# Mutations in a nanobody directed at a transposase IS200-like protein

The target is a bacterial transposase IS200-like domain-containing protein.

Target sequence: MPGPLHFSRRNLPHFRLDGASYFITWRLHPTQKELSETERDGVVAILRRFEGHRYRLHGYVVMNDHVHVMVEAVEPWRLHQILHSWKSFSAYTLQRRYGRLGSVWQDESFDRVIRDEAEYAEKRTYILNNPAKRWPNMAGYPWVWAVGE

Starting nanobody, numbered sequentially along the chain: EVQLQASGGGLVQAGGSLRLSCAASGRTRDVVESAWFRQAPGKEREFVTAIQLVVDFTSYTDSVKGRFTISRDNAKNTVYLEMNSLKPEDTAVYYCATRDLDSISPDYEVKDFDYWGQGTQVTVSS

This is the structural model for those sequences.
Amino acid sequence: MPGPLHFSRRNLPHFRLDGASYFITWRLHPTQKELSETERDGVVAILRRFEGHRYRLHGYVVMNDHVHVMVEAVEPWRLHQILHSWKSFSAYTLQRRYGRLGSVWQDESFDRVIRDEAEYAEKRTYILNNPAKRWPNMAGYPWVWAVGE
Amino acid sequence: EVQLQASGGGLVQAGGSLRLSCAASGRTRDVVESAWFRQAPGKEREFVTAIQLVVDFTSYTDSVKGRFTISRDNAKNTVYLEMNSLKPEDTAVYYCATRDLDSISPDYEVKDFDYWGQGTQVTVSS
Repeated sequence: MPGPLHFSRRNLPHFRLDGASYFITWRLHPTQKELSETERDGVVAILRRFEGHRYRLHGYVVMNDHVHVMVEAVEPWRLHQILHSWKSFSAYTLQRRYGRLGSVWQDESFDRVIRDEAEYAEKRTYILNNPAKRWPNMAGYPWVWAVGE
Repeated sequence: EVQLQASGGGLVQAGGSLRLSCAASGRTRDVVESAWFRQAPGKEREFVTAIQLVVDFTSYTDSVKGRFTISRDNAKNTVYLEMNSLKPEDTAVYYCATRDLDSISPDYEVKDFDYWGQGTQVTVSS
């Protein structure tokens, strides 16, 4: 395990974590075929549905087989509720509209609190560059976004 | 606290048409799906059709496919059910229902829906 986030925030006055920001990853179940373009459209719509109400998005990318999100929960909503809702609603949508069978997402998800401005910038860059890293010759990947884009 | 007002039922001859309306009011922010259910005499309430409001797709029970169309008017916060080519077996009390994001599941069971309108009677005579 990486150490606890023992360097979190206490000496970083210019980075505010009042509504802690998280970097989250989850993946398609290994039995599932890759997400189609229209399925990625649906996942993006679901991620954005409650922006400004339950959470604030700082960035996301919906890849062919996994999702990364930078997000800040808005009280009284907690991160695990937000993540559960995203995964369950998108799984329902993929099953009902696109005929997917069985578990859509892996049960496990990765999350990590963003501790400082340097980590925030690193994760933002990681999200924005993820498609080019995977598909170096692709231009104009639609299913990626971050604040300031 | 979502309130649903269903209307548009009536008596119609076989082969005829009706349009049902379901107007929603109150705290509708969390609503992500609207549906119609029906209950024929002596039977349990059963799923007819649904429209998902985020990704905008529709589902229909097999017996109504091609004859019924669910639609919505976001400006009026209203969902419609256009029923064409009506048959005597479509006779039932029709109920509109909604569910919030946190109640979404793969199933269209009565227990999976959070808010219900009053029923409106549809009677199809031969």

All structures and binding effects described here are computational predictions, and none rests on an experimental measurement.

Trial 1. V55->A shortens a CDR2 valine that lies against target G42, I46 and T93 and hydrogen bonds through its backbone to target R97. The variant is a poorer predicted binder, so the starting design remains the current lead. The nanobody docks differently, with A55 against target S85 and F89. The two lost methyl groups probably help seat the loop in its original place.

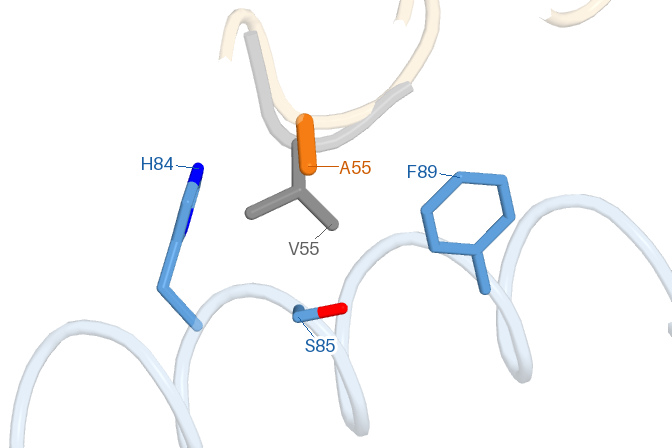
V55->A with target H84, S85 and F89, the earlier binder superposed on the new pose (old side chain gray, new orange, target blue). These views use one predicted model apiece and draw its polar contacts as dashes; a bond that most other predictions lack is treated as absent in the text.

Trial 2. R99->K exchanges one basic residue for another in CDR3, where the arginine hydrogen bonds to target Y92. The mutation is predicted to be harmful and is dropped. K99 makes no consistent contact with the target, suggesting that positive charge cannot substitute for the reach and hydrogen-bonding geometry of arginine.

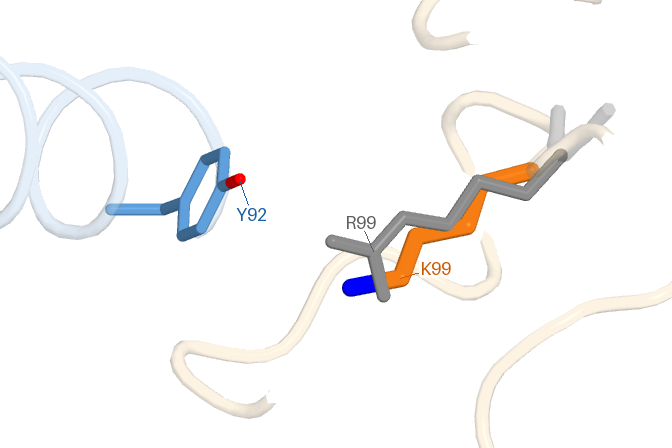
R99->K shown with target Y92.

Trial 3. R29->F + D102->E alters two loops. In CDR1, R29 rests on and hydrogen bonds to target H53, while its backbone bonds to target R49. In CDR3, D102 forms a salt bridge with target R54. The double mutant is a better predicted binder and becomes the current lead. F29 keeps the backbone bond, loses the bond to H53, and lies against both target F50 and H53. The longer E102 retains the salt bridge and also reaches target W77. Added contact with aromatic rings may help, but neither mutation can be credited separately.

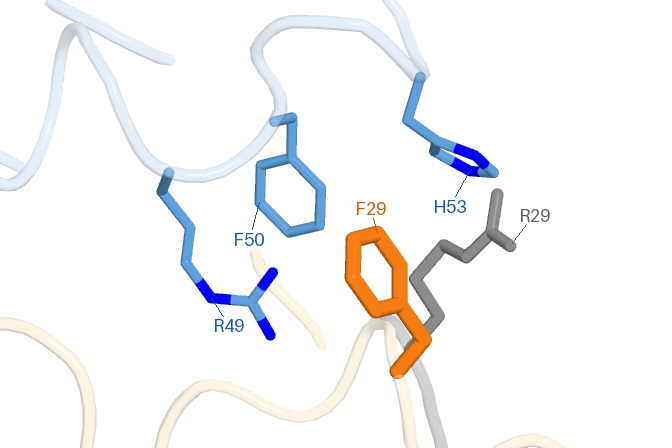
R29->F beside target R49, F50 and H53.

Trial 4. L101->Q puts an amide in place of a CDR3 leucine nestled against target F50, S85 and F89. This is predicted to be severely damaging, and leucine stays. No reliable binding arrangement emerges, so new contacts cannot be assigned. A likely cause is the cost of stripping water from a polar group between two phenylalanines.

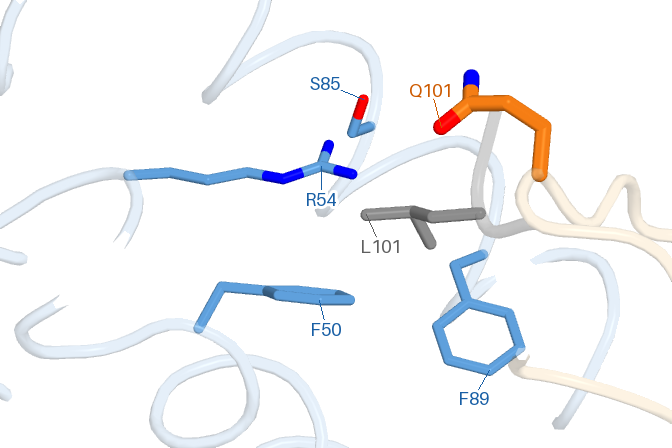
L101->Q superposed on the earlier design's pose, with target F50, R54, S85 and F89.

Trial 5. Q52->N removes one methylene from a CDR2 residue that touches target F89 and hydrogen bonds to target T93. The mutation is predicted to be advantageous and joins the current lead. N52 preserves both interactions, while binder V55 loses contact with target I46. The contacts do not explain the gain, although a shorter amide may give up less flexibility on binding.

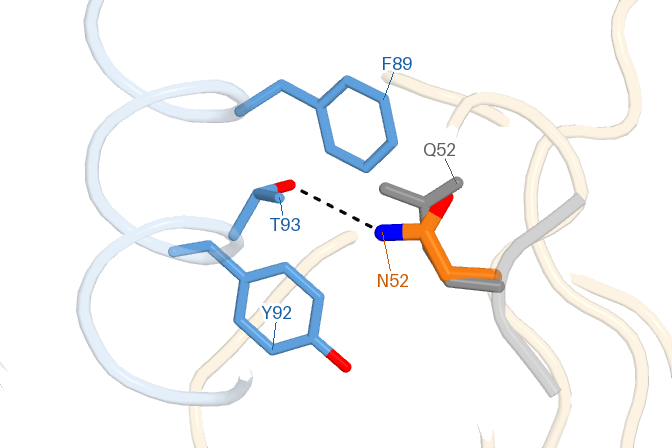
Q52->N near target F89, Y92 and T93.

Trial 6. L101->Q is now made in the design carrying N52, where the leucine still meets target F50, S85 and F89. The result is a far poorer predicted binder and is discarded. In the altered pose, Q101 lies against target W77 and touches none of those three residues. This supports the inference that their largely nonpolar surface disfavors an amide.

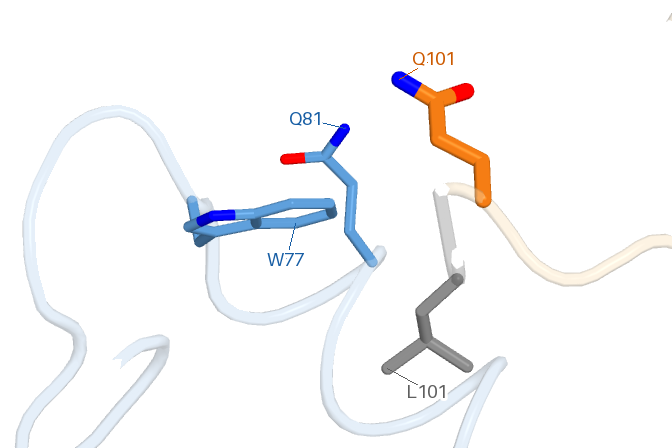
L101->Q with target W77 and Q81, the earlier binder superposed on the new pose.

Trial 7. N52->M replaces the small amide that contacts target F89 and bonds to target T93 with a longer, nonpolar chain. The mutation is predicted to be very harmful, so N52 is retained. M52 touches target Y92 instead. Binder D56 and S59 gain hydrogen bonds to target R97 and R96, but binder V32, E33 and V54 lose their packing against target F50, Y92 and I46, respectively. Methionine cannot reproduce the amide's hydrogen bond, and accommodating it appears to disturb the surrounding fit.

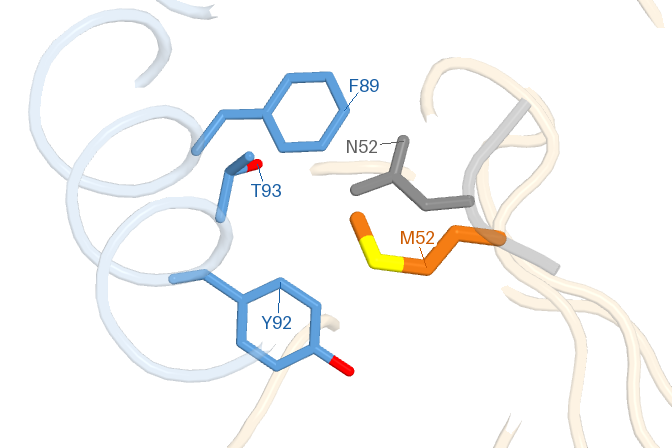
N52->M near target F89, Y92 and T93.

Trial 8. V54->I adds one carbon to a CDR2 valine surrounded by target A45, I46, R49 and F89. The variant is a poorer predicted binder than the current lead and is set aside. I54 touches the same four residues, while target T93 gains contact with binder F57 and loses its hydrogen bond to binder N52. Valine may already fill the available space, though the contacts alone do not establish this.

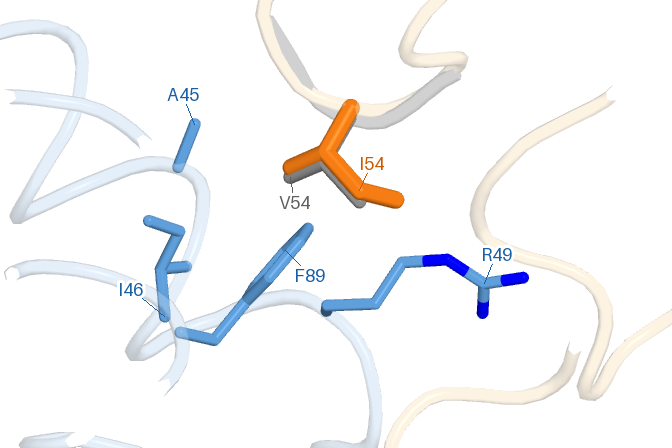
V54->I among target A45, I46, R49 and F89.

Trial 9. S105->G removes a CDR3 side chain at a position that only grazes target Y92. The mutation is predicted to be tolerated, with no clear gain, and is not adopted. G105 remains just as peripheral. Binder V55 regains target I46, binder F57 adds contacts with target Y92 and T93, and binder N52 loses its bond to T93. These shifts may offset one another, and that hydrogen bond is apparently not indispensable.

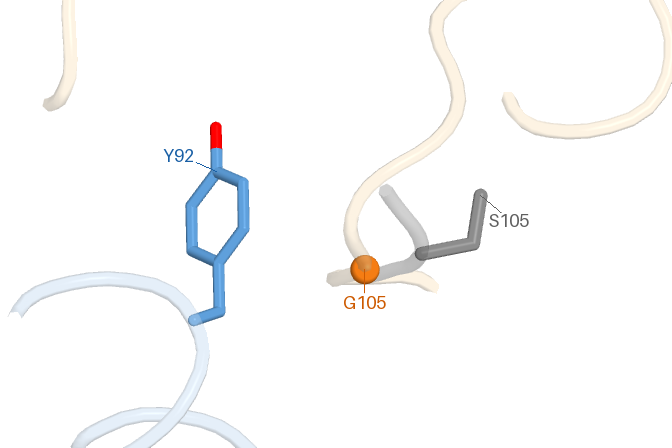
S105->G shown with target Y92.

Trial 10. F29->G deletes the ring lying against target F50 and H53, at a position whose backbone bonds to target R49. The change is predicted to be harmless but offers no advantage, so F29 stays. Glycine keeps only the backbone bond. The ring therefore seems to contribute little, and the gain in trial 3 may owe more to binder E102 or to the removal of arginine.

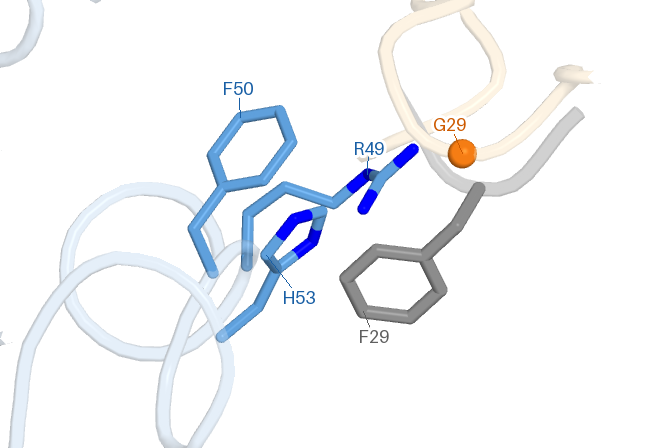
F29->G beside target R49, F50 and H53.

Trial 11. F29->H substitutes a smaller, more polar ring for the one touching target F50 and H53. The variant is a comparable predicted binder, and the current lead is unchanged. H29 maintains both contacts and the backbone bond to target R49. That bond, shared by phenylalanine, glycine and histidine, plausibly matters more than the side chain.

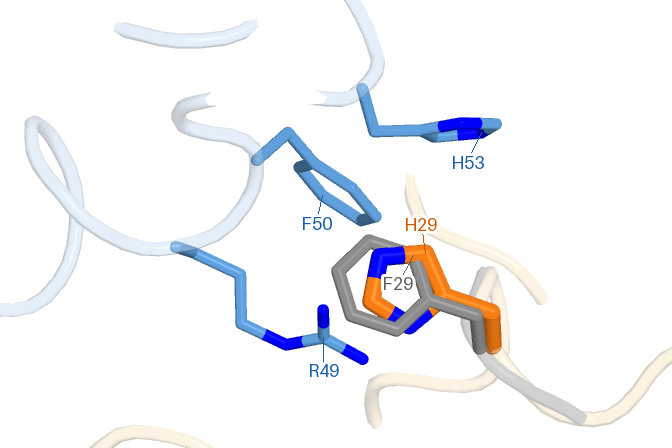
F29->H beside target R49, F50 and H53.

Trial 12. D30->T + F57->H changes a CDR1 aspartate that touches target F50 and pairs with target R54, along with a CDR2 phenylalanine lying along target R96 and R97. Together they are predicted to be highly damaging, and neither is kept. T30 has no persistent partner, and binder V55 leaves target G42. In the new pose, H57 sits against target E37, D41, P142 and W143, hydrogen bonding to the two acids. Loss of the salt bridge, of the nonpolar ring, or of both could be responsible.

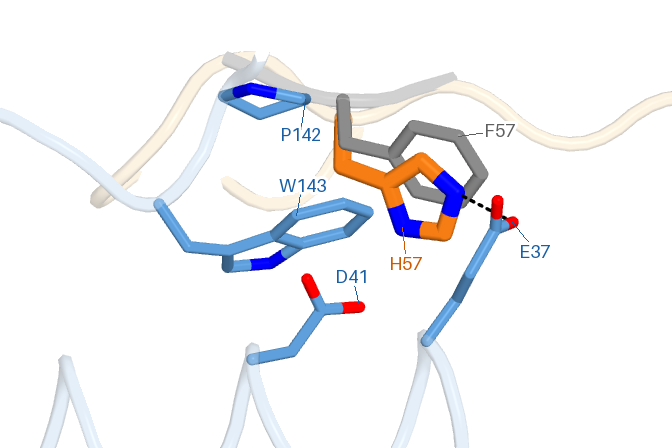
F57->H with target E37, D41, P142 and W143, the earlier binder superposed on the new pose.

Trial 13. V54->F + S105->M enlarges both the valine that meets target A45, I46, R49 and F89 and the serine that brushes target Y92. This variant is a much poorer predicted binder and is not carried forward. Its placement on the target is too uncertain to describe. Crowding at binder position 54 would agree with trial 8, but a contribution from M105 cannot be excluded.

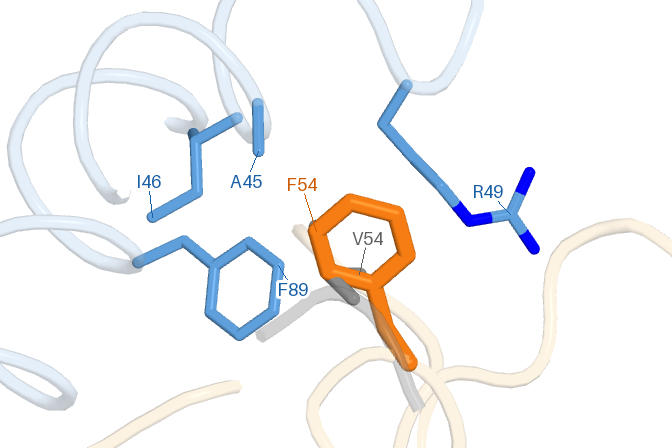
V54->F with target A45, I46, R49 and F89.

Trial 14. F29->Y + E33->L adds a hydroxyl to the ring beside target F50 and H53 and replaces a CDR1 glutamate that touches and hydrogen bonds to target Y92. The pair is predicted to be harmful, and the current lead stands. Y29 keeps the earlier contacts and adds a bond to the backbone of target R49. L33 still touches Y92, as binder Y108 now does, but cannot bond to it. Binder R99 also loses its bond to Y92, and binder E102 its salt bridge to target R54. Given the tolerance at position 29, E33->L is the likelier cause, although it is not tested alone.

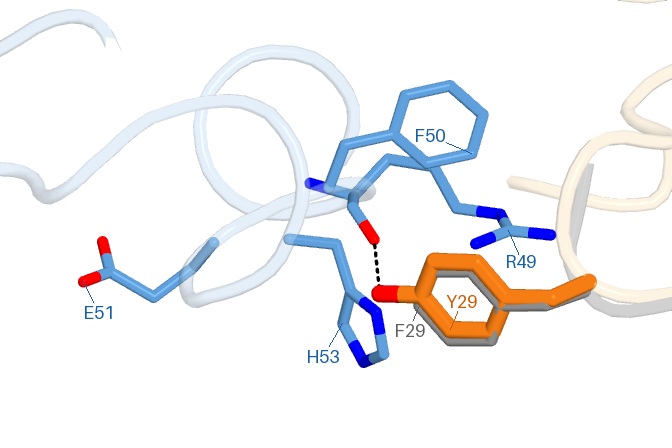
F29->Y with target R49, F50, E51 and H53.

Trial 15. F57->L trades the aromatic ring against target R96 and R97 for a branched aliphatic group. A poorer predicted binder results, so phenylalanine is kept. L57 contacts the same two arginines, leaving no lost partner to explain the difference. A flat ring may cover their long side chains better and can offer cation–π interactions, which leucine cannot.

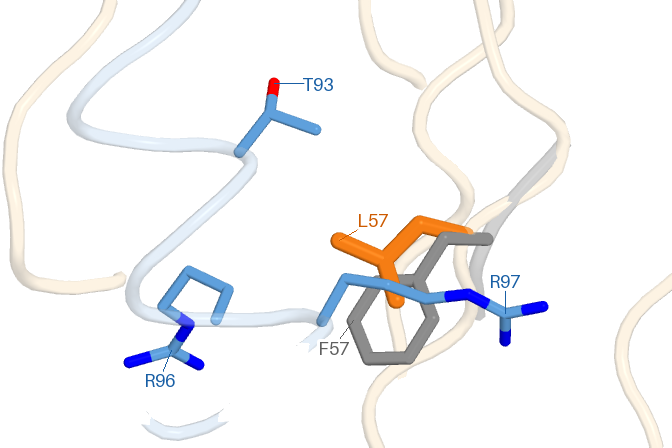
F57->L near target T93, R96 and R97.

Trial 16. L101->E introduces a negative charge where leucine contacts target F50, S85 and F89. The mutation is predicted to be strongly damaging and is rejected. E101 keeps these neighbors and gains a salt bridge to target R54. Binder V55 and F57 pick up target I46 and T93, respectively, while binder N52 loses its bond to T93. As with glutamine, burying a polar group here is probably costly, and the new salt bridge does not appear to repay that cost.

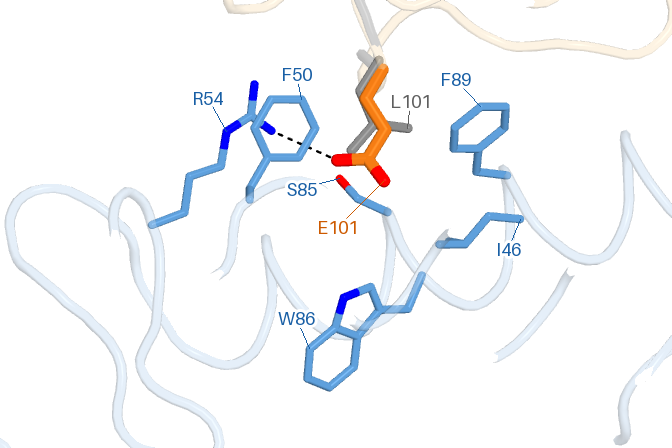
L101->E among target I46, F50, R54, S85, W86 and F89.

Trial 17. Y108->R places a positive charge in CDR3, where tyrosine hydrogen bonds to target Y92 and leans on target R96. The mutation is predicted to be helpful, and the variant becomes the current lead. R108 gives up the hydrogen bond and stays against R96, bringing like charges close together. These contacts do not account for the improvement, although arginines can stack when surrounding water screens their repulsion.

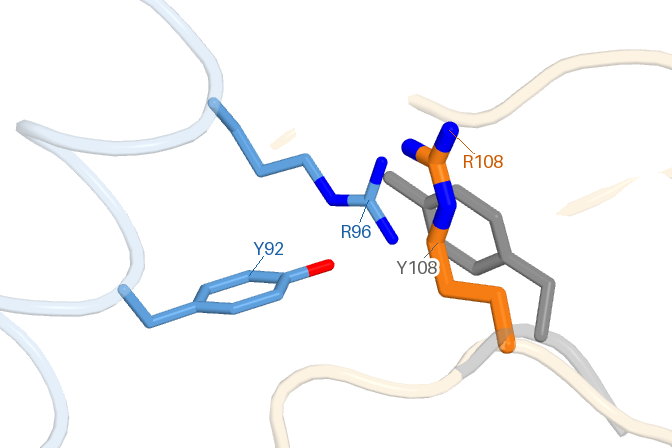
Y108->R beside target Y92 and R96.

Trial 18. E102->H replaces the glutamate that pairs with target R54 and rests against target W77. The variant is a far poorer predicted binder, and E102 stays. H102 holds neither interaction and finds no other lasting contact. Shorter and mostly uncharged, histidine presumably cannot stand in for a carboxylate next to the arginine.

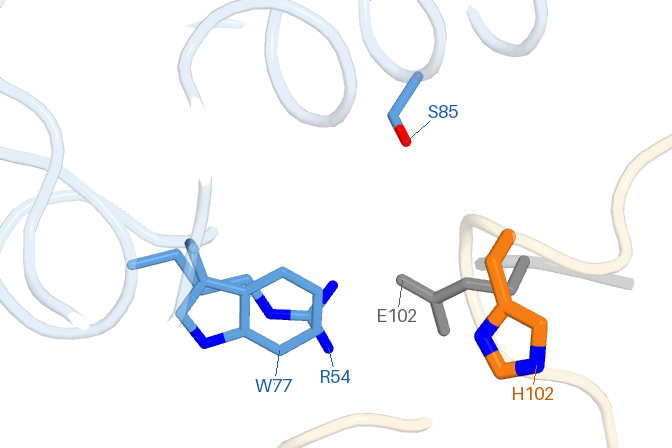
E102->H with target R54, W77 and S85.

The best design overall carries R29->F + Q52->N + D102->E + Y108->R. It is a far better predicted binder than the starting nanobody, and its interface is modelled with confidence.

Final sequence: EVQLQASGGGLVQAGGSLRLSCAASGRTFDVVESAWFRQAPGKEREFVTAINLVVDFTSYTDSVKGRFTISRDNAKNTVYLEMNSLKPEDTAVYYCATRDLESISPDREVKDFDYWGQGTQVTVSS

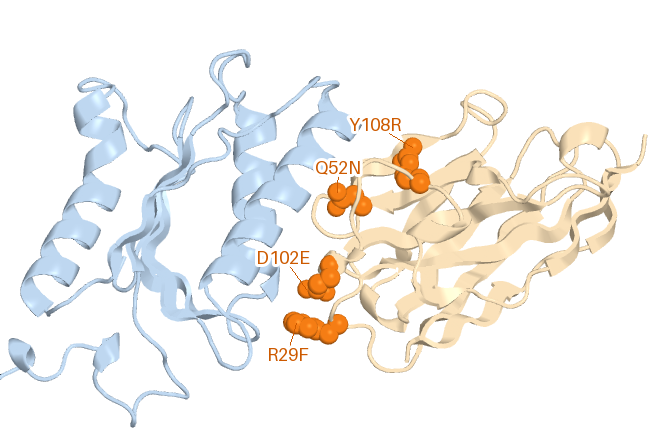
The final complex, with the target pale blue, the binder pale orange and side chains that differ from the start as orange spheres.

The predictions favor a binder that covers the surface around target F50 and F89 with closely fitting nonpolar side chains, supplied here by V32, V54, L101 and I104. Binder position 101 favors leucine, with large predicted penalties for an amide or an acid. Size also matters in CDR2, where valine is preferred to isoleucine at 54 and to alanine at 55. At binder position 57, phenylalanine suits target R96 and R97 better than leucine does.

Around this core, the predictions favor specific polar partners. Target R54 is met by acids at binder positions 30 and 102, with the more direct evidence for E102. Target Y92 hydrogen bonds with binder E33 and R99, and lysine is a poorer choice at 99. Binder position 52, beside target T93, does best with a short amide, and position 108 favors arginine over tyrosine for reasons that remain unclear. Binder positions 29 and 105 are more permissive, each accepting glycine. The changes to avoid are polar groups or extra bulk in the nonpolar core and removal of the polar partners around it, even when the model shows new contacts in exchange.